Fitting a minibinder to ribonuclease VapC

How does a small helical protein grip a surface of greasy side chains mixed with polar groups? It has to cover the greasy parts without crowding them, and any polar group it buries needs a partner to replace water. That is the problem at this mostly helical site on ribonuclease VapC from an Acidobacteriota bacterium.

Target sequence: MNARYLLDTSAASYAITKKSLAFDHHVAKVPMAEIGVSTVTEGELRYGLARRPSPALQATIDTFLLAVTVFPWDSEAAHHYGDLRAGLERLGQLLGSMDMMIAAHALSLGLTLISSDVAFKRIKHLKVEDWTK

Starting binder, 74 residues: MTRWQKDLAAAQEFVKLFSELEKSDSEENKKLLKELEPVKKEFKSIVKNGDGDGALEKVKEKLNKVIKKYKKLQ

Co-folded model of the target and the binder:
């Protein structure tokens, strides 16, 4: 497995919409083999399309998902999620459920999470990079 | 072109062909969809593993053969 980075949903959206030049510059330097997304993010992207169908957006999303590695959110992710959620709850620092699912997925895979949401930096052992900077 | 750009361009060609084939109910296009699936799987493996440009070009040749068959049916 060559993946090094897991994009959260916002980062995947930047890759698809090209609305951040800094993000585009970062991603162009990284081999595609190193970039993945969770099926949680795939679900969010497909929800956005289902809400407001567009053949152009569908083609763009399908192209992106074909080109990156899509990691199934599996039992290993679920194990990390349980530990992560319980730990954050004890600290009074819960994130949204899908954010915790994505963070747990990155932890389970040993990948660096790509996100501009500073809330992820509170998570122990999670490597986080912001490619919008 | 960066490798990122090459992979996205190839993915776009796959998606365009899938979209055209899925619109049709013809048995010939259903057969082409079945031909395309192993080529798509090979492409995903090449991208995931970071295989070299030669492997990518071989997959694109296979994709082009399916595209030619599709165009002949139109």
């Amino acid at each position: 497995m060559n993946a090094r980075y897991l994009l959260d949903t916002s980062a995947a959206s930047y890759a698809i919409t090209k609305k951040s030049l800094a993000f585009d510059h970062h991603v162009a330097k990284v081999p595609m083999a190193e970039i993945g997304v969770s099926t949680v993010t795939e679900g969010e992207l497909r929800y956005g399309l289902a809400r407001r169908p567009s053949p152009a957006l569908q083609a763009t999303i399908d192209t992106f998902l074909l080109a990156v590695t899509v990691f199934p959110w599996d039992s290993e992710a679920a194990h990390h999620y349980g530990d992560l959620r319980a730990g954050l709850e004890r600290l009074g620092q819960l994130l949204g459920s899908m954010d915790m699912m994505i963070a747990a997925h990155a932890l389970s895979l040993g990948l660096t999470l790509i996100s501009s949401d500073v809330a992820f930096k509170r998570i122990k052992h999670l490597k986080v990079e912001d490619w919008t900077k | 072109m960066t490798r990122w750009q090459k992979d996205l361009a190839a993915a776009q060609e796959f998606v365009k062909l899938f979209s055209e084939l899925e619109k049709s109910d013809s048995e010939e296009n259903k057969k082409l969809l079945k031909e395309l699936e192993p080529v798509k799987k090979e492409f995903k493996s090449i991208v995931k593993n970071g295989d070299g440009d030669g492997a990518l070009e071989k997959v694109k040749e296979k994709l082009n053969k399916v595209i030619k068959k599709y165009k002949k049916l139109q």

All structures and binding effects here are computed rather than measured, and they may be mistaken. The binder meets the target with its first two helices. Each design makes substitutions in the running best, initially the starting binder, and is compared with it.

Design 1. Q: Binder Q12 in helix 1 grazes target T63, F43 in helix 2 rests on target L66, and loop residue G50 skims target N2 and A33. What does Q12Y+F43L+G50V do to affinity? A: It lowers predicted affinity sharply. No reliable bound arrangement emerges, so there are no new contacts to read and no single substitution to blame. The starting binder stays.

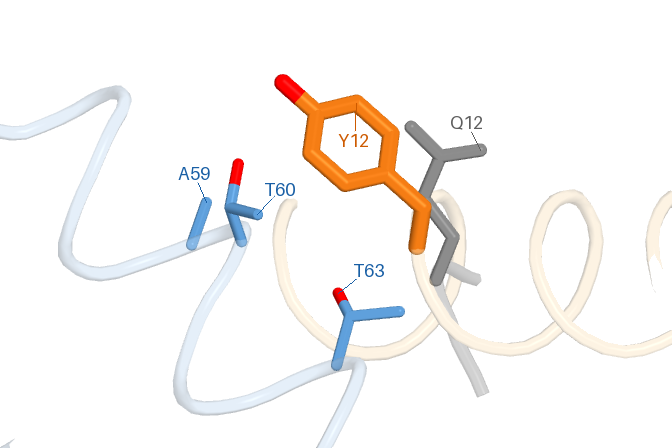
Q12Y near target A59, T60 and T63, with the old side chain gray, the new one orange and target residues blue. Each close-up shows one of several predicted models, with close polar atoms joined by dashes; some don't hold up in repeat predictions, and the text doesn't count them.

Design 2. Q: Binder L8 and V47, on helices 1 and 2, both touch target M32, while K44 lies against target L66. Tighter or looser binding after L8V+K44R+V47T? A: Much looser, by prediction, and the binder's placement is uncertain. A shorter side chain and a more polar one may leave the greasy methionine poorly covered, though arginine could also contribute. None is kept.

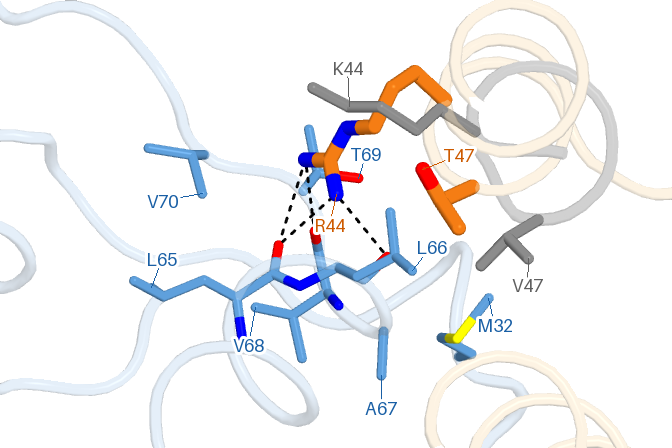
V47T and K44R with target M32 and L65 through V70.

Design 3. Q: Binder S19 in helix 1 and I67 in helix 3 have no lasting target contact, and K48 in helix 2 brushes target N2, A33 and T69. Which direction does binding move with S19M+K48H+I67K? A: Far upward, in the model. M19 reaches target P55, Q58 and A59. H48 hydrogen-bonds to the backbone of target A67 and V68 and rests against V68 and T69, while K67 stays off the interface. Added nonpolar cover and backbone pairing could both help, but the credit cannot be divided. All three substitutions enter the running best.

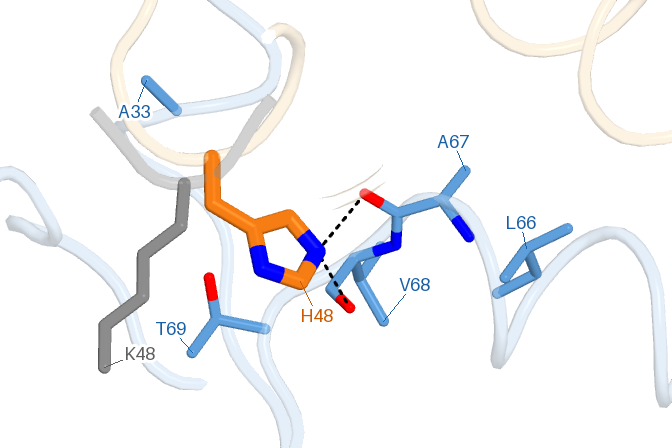
K48H with target A33 and L66 through T69.

Design 4. Q: Binder L8 touches target M32, H48 bonds to the backbone of target A67 and V68, and G50 grazes target A33. True or false: L8H+H48Y+G50Y would impair recognition? A: True; predicted recognition suffers badly. H8 meets target M32 and T63, Y50 meets P31 and A33, and binder Q12 settles against T63. Y48 touches target T69 and bonds through its backbone to N2, but histidine's bonds are gone. That loss may matter, as may polarity at position 8 or bulk at 50. The running best stands.

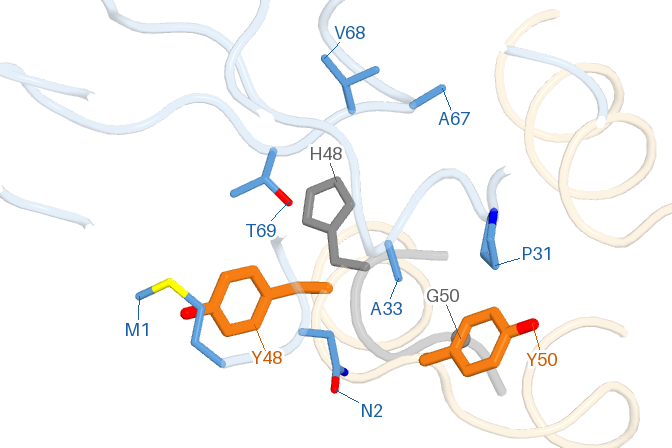
H48Y and G50Y with target N2, P31, A33 and A67 through T69.

Design 5. Q: Binder A11 in helix 1 sits against target T63 and L66, V47 covers target M32, and H48 pairs with target backbone. What does A11V+V47E+H48D do to affinity? A: Predicted affinity plunges, and the model finds no convincing complex. Carboxylates are plausibly costly beside methionine and backbone carbonyls, but the larger residue at 11 is also a suspect. The design is dropped.

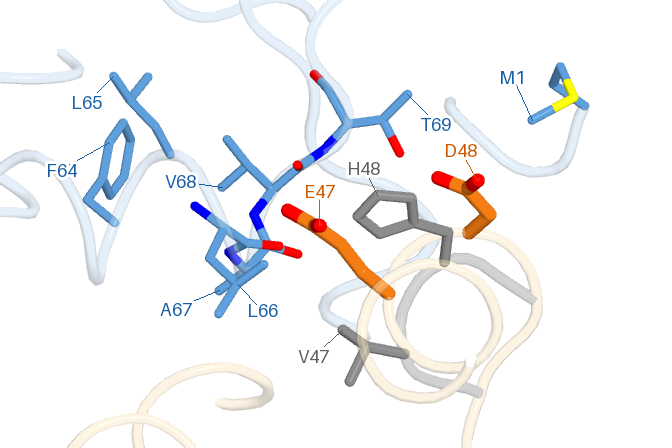
H48D and V47E laid onto the earlier design's pose, with target F64 through T69.

Design 6. Q: Binder L8 contacts target M32, N49 at the end of helix 2 skims target N2 and A33, and G50 brushes A33. Tighter or looser after L8H+N49S+G50Y? A: Far looser, as computed. H8 trades target M32 for T63, and S49 remains peripheral. Y50 spreads over target N2, P31, A33 and E34, hydrogen-bonding to E34. Binder W4 gains target V68, but H48 loses its bond to A67. L8H and G50Y recur from design 4, which casts suspicion on them without separating them. Nothing carries forward.

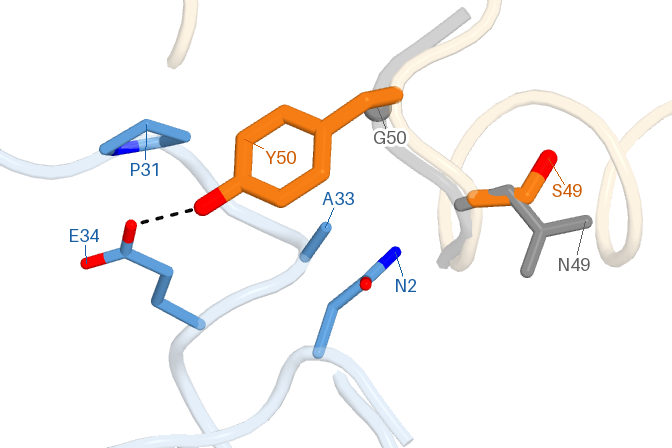
G50Y and N49S with target N2, P31, A33 and E34.

Design 7. Q: Binder F14 in helix 1 leans on target L66. Which direction does binding move with F14L? A: Nowhere; the prediction stays about flat. Leucine keeps the same contact, suggesting that a nonpolar side chain suffices without an aromatic ring. The running best retains F14.

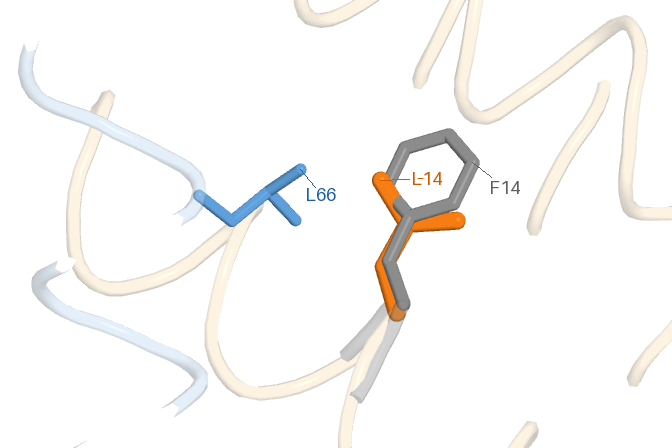
F14L beside target L66.

Design 8. Q: Binder V15 in helix 1 meets target A59, D62 and T63. Would V15I impair recognition? A: No; predicted recognition stays steady. Isoleucine keeps those neighbors and adds target L66, while binder V47 picks up target A67. There seems to be room for the extra carbon but little reward, so V15 stays.

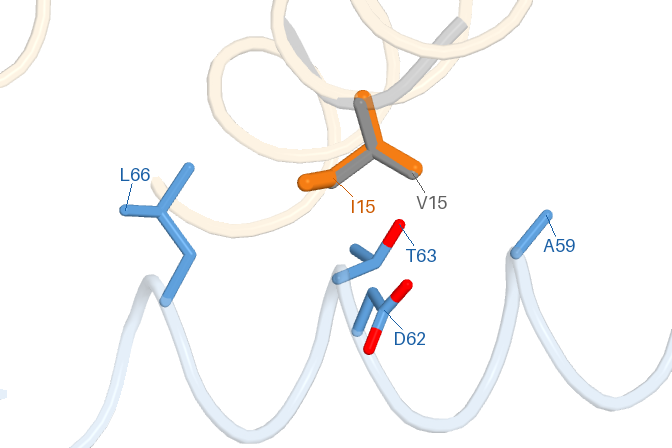
V15I with target A59, D62, T63 and L66.

Design 9. Q: Binder D7 in helix 1 touches target M32, Q12 grazes target T63, and H48 bonds to the backbone of target A67 and V68. What does D7W+Q12F+H48Y do to affinity? A: It lowers it, according to the model. W7 lies on target L66 and A67, and F12 on A59 and T63. Y48 meets target A33 and hydrogen-bonds to T69, giving up histidine's bonds. Binder K44 gains a bond to target L66's backbone and V47 reaches A33, but W4 loses target V27 and I35, and L8 loses M32. The new rings may shift the binder off that greasy patch. They are not kept.

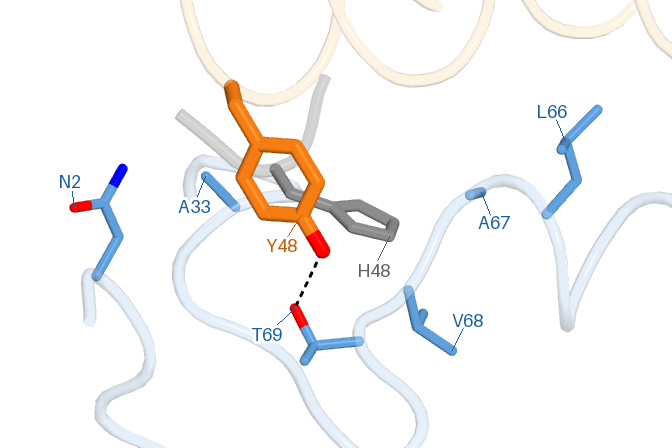
H48Y with target N2, A33 and L66 through T69.

Design 10. Q: Binder A11 points its methyl group at target T63 and L66. Tighter or looser with A11V alone? A: Much looser, the model predicts. Valine keeps both neighbors and binder V47 gains target A67, but F43 loses target L66, and H48 loses its bond and contact with V68. The branched side chain probably wedges the surfaces apart, and it could suffice to explain design 5. Alanine stays.

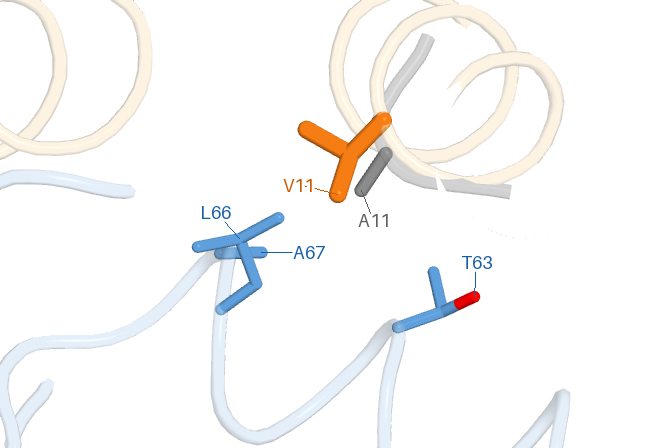
A11V with target T63, L66 and A67.

Design 11. Q: Binder Q12 makes only glancing contact with target T63. Which way does binding move with Q12M? A: Neither way, to any meaningful degree in the prediction. Methionine lies against target A59 and T63, so this position may be too peripheral for added contact to count. Q12 remains.

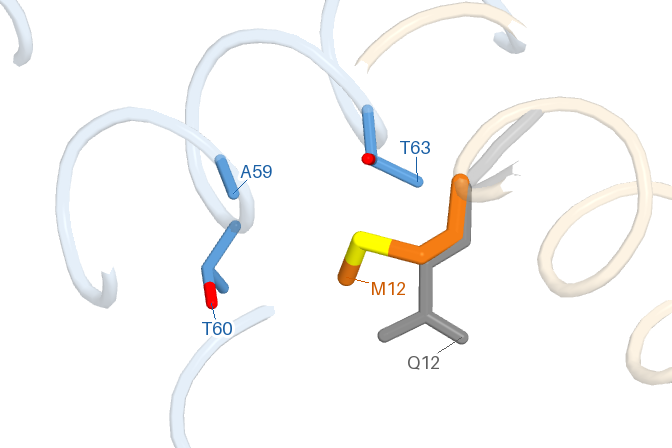
Q12M with target A59, T60 and T63.

Design 12. Q: Binder G50, in the loop after helix 2, just brushes target A33. True or false: G50L would impair recognition? A: True, and severely so by prediction. Leucine touches target P31 and A33, but those contacts do not explain the loss. The loop may need a backbone shape that glycine adopts most easily, which would also fit the designs carrying valine or tyrosine here. Glycine stays.

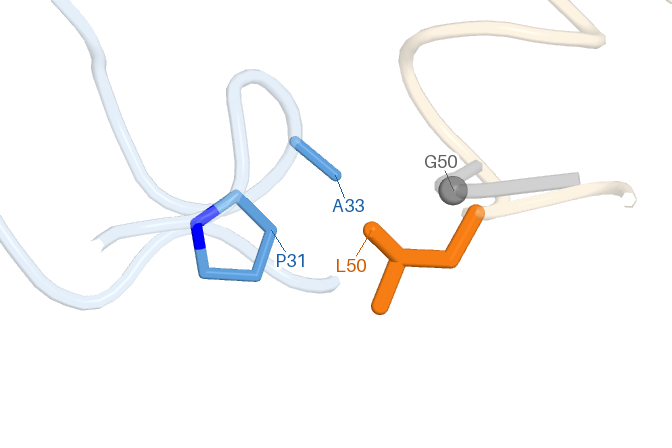
G50L with target P31 and A33.

Design 13. Q: Binder W4, early in helix 1, covers target V27, M32 and I35. What does W4Y do to affinity? A: It raises predicted affinity. Tyrosine holds the same patch and adds target A28. Binder T2 now touches A28 and hydrogen-bonds to its backbone, and V47 gains target A67. The smaller ring may let this end of the binder sit closer. W4Y joins the running best.

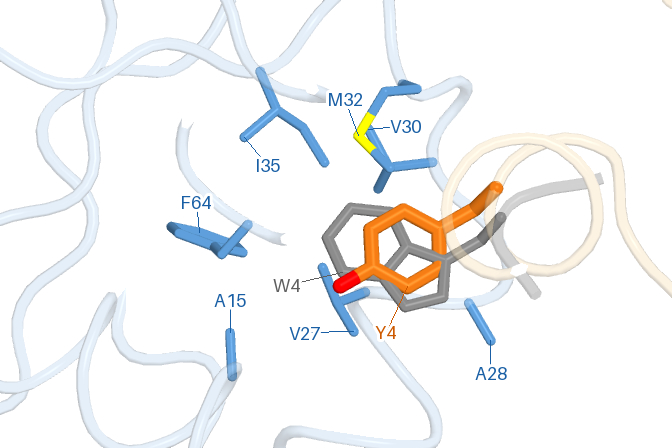
W4Y with target V27, A28, M32, I35 and F64.

Design 14. Q: Binder Y4 covers target V27, A28, M32 and I35, while F43 and K44 both lie against target L66. Tighter or looser after Y4M+F43Q+K44I? A: Far looser in the prediction, with no dependable binding geometry. Removing aromatic rings from both greasy patches is a plausible cause, though the substitutions cannot be judged separately. The running best is unchanged.

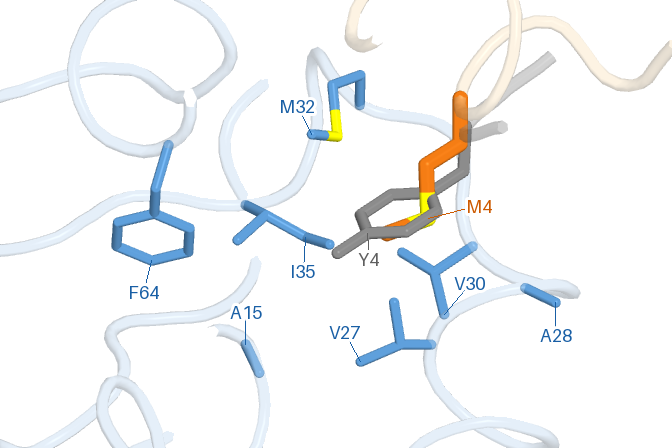
Y4M with target V27, A28, M32, I35 and F64.

Design 15. Q: Binder M19 stretches across target P55, Q58 and A59. Which direction does binding move with M19L? A: Modelled binding stays roughly level. Leucine retains only target A59, suggesting that the reach to P55 and Q58 is dispensable. M19 remains in the running best.

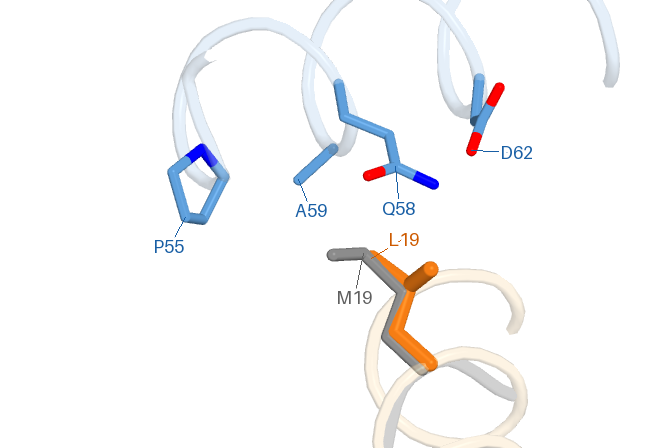
M19L with target P55, Q58, A59 and D62.

Design 16. Q: Binder T2, just before helix 1, bonds to target A28's backbone, L8 touches target M32 and T63, and Q12 skims T63. Would T2W+L8T+Q12W impair recognition? A: Yes, greatly, as predicted, and the complex is left ill defined. Threonine offers less nonpolar surface than leucine and tryptophan needs much more room, so several causes are possible. None of these is kept.

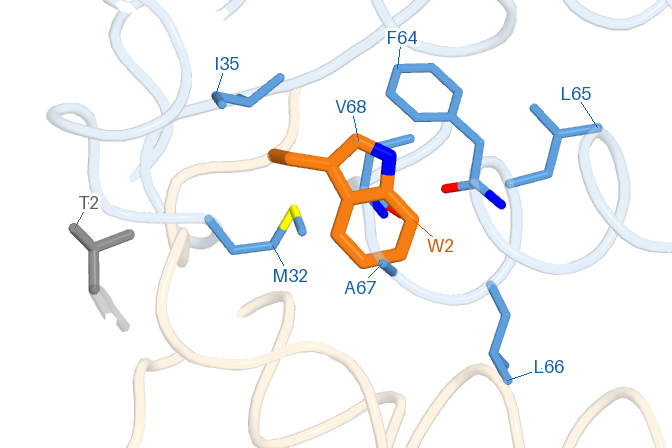
T2W laid onto the earlier design's pose, with target M32, I35 and F64 through V68.

Design 17. Q: Binder L8 meets target M32 and T63, M19 meets target P55, Q58 and A59, and F43 meets target L66. What does L8Y+M19V+F43I do to affinity? A: Computed affinity falls steeply, and no trustworthy placement appears. Replacing L8 or F43 again accompanies a large loss, hinting that their shapes matter, but neither is changed alone. The design is set aside.

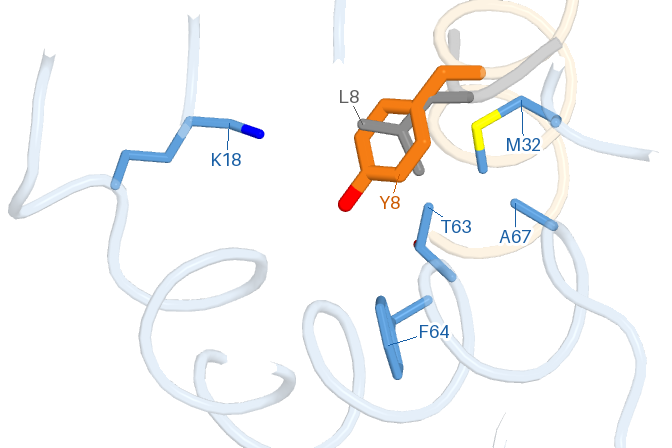
L8Y with target K18, M32, T63, F64 and A67.

Design 18. Q: Binder A11 nestles against target T63 and L66. Tighter or looser with A11R? A: Much looser, by prediction. Arginine hydrogen-bonds to target L66's backbone and lies along L66 and A67, and binder V47 gains target V68. However, binder T2 loses both its bond and its contact with target A28, and Y4 loses V27. As with valine, extra bulk seems to unseat contacts elsewhere. Alanine stays.

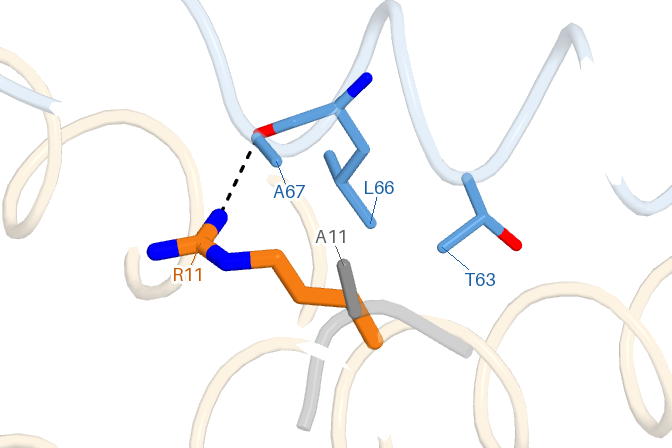
A11R with target T63, L66 and A67.

The best overall is design 13, which carries W4Y+S19M+K48H+I67K. It is predicted to bind far better than the starting binder, with a confidently modelled interface.

Final binder: MTRYQKDLAAAQEFVKLFMELEKSDSEENKKLLKELEPVKKEFKSIVHNGDGDGALEKVKEKLNKVKKKYKKLQ

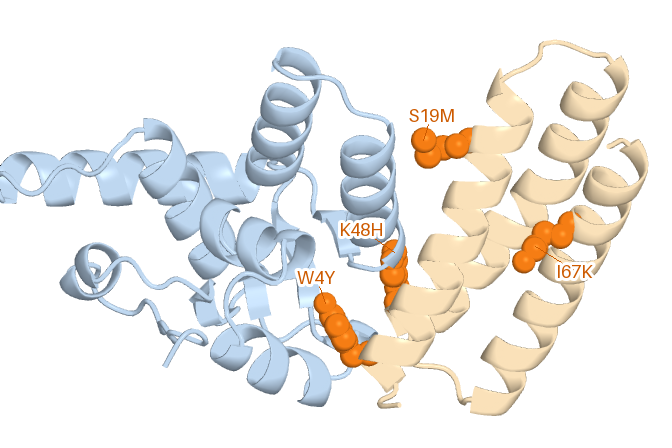
The final complex, with the target pale blue, the binder pale orange and side chains that differ from the start as orange spheres.

What does this target want? The predictions favor nonpolar cover around target M32 and L66. At binder position 4 they prefer tyrosine to tryptophan, with L8 and V47 also covering M32. Around target L66 they favor keeping binder F43 and the long side chains of K40 and K44, and position 14 accepts phenylalanine or leucine. Position 15 takes valine or isoleucine, position 19 methionine or leucine, and position 12 glutamine or methionine.

The favored polar contacts reach the target's backbone: binder T2 to target A28, and binder H48 to target L66, A67 and V68. The case for H48, like that for L8, F43 and V47, rests on combined substitutions and is less certain.

The clearest warnings come from single substitutions. The predictions favor keeping alanine at binder position 11 and glycine at 50, and avoiding larger side chains there even when they add contacts or a hydrogen bond.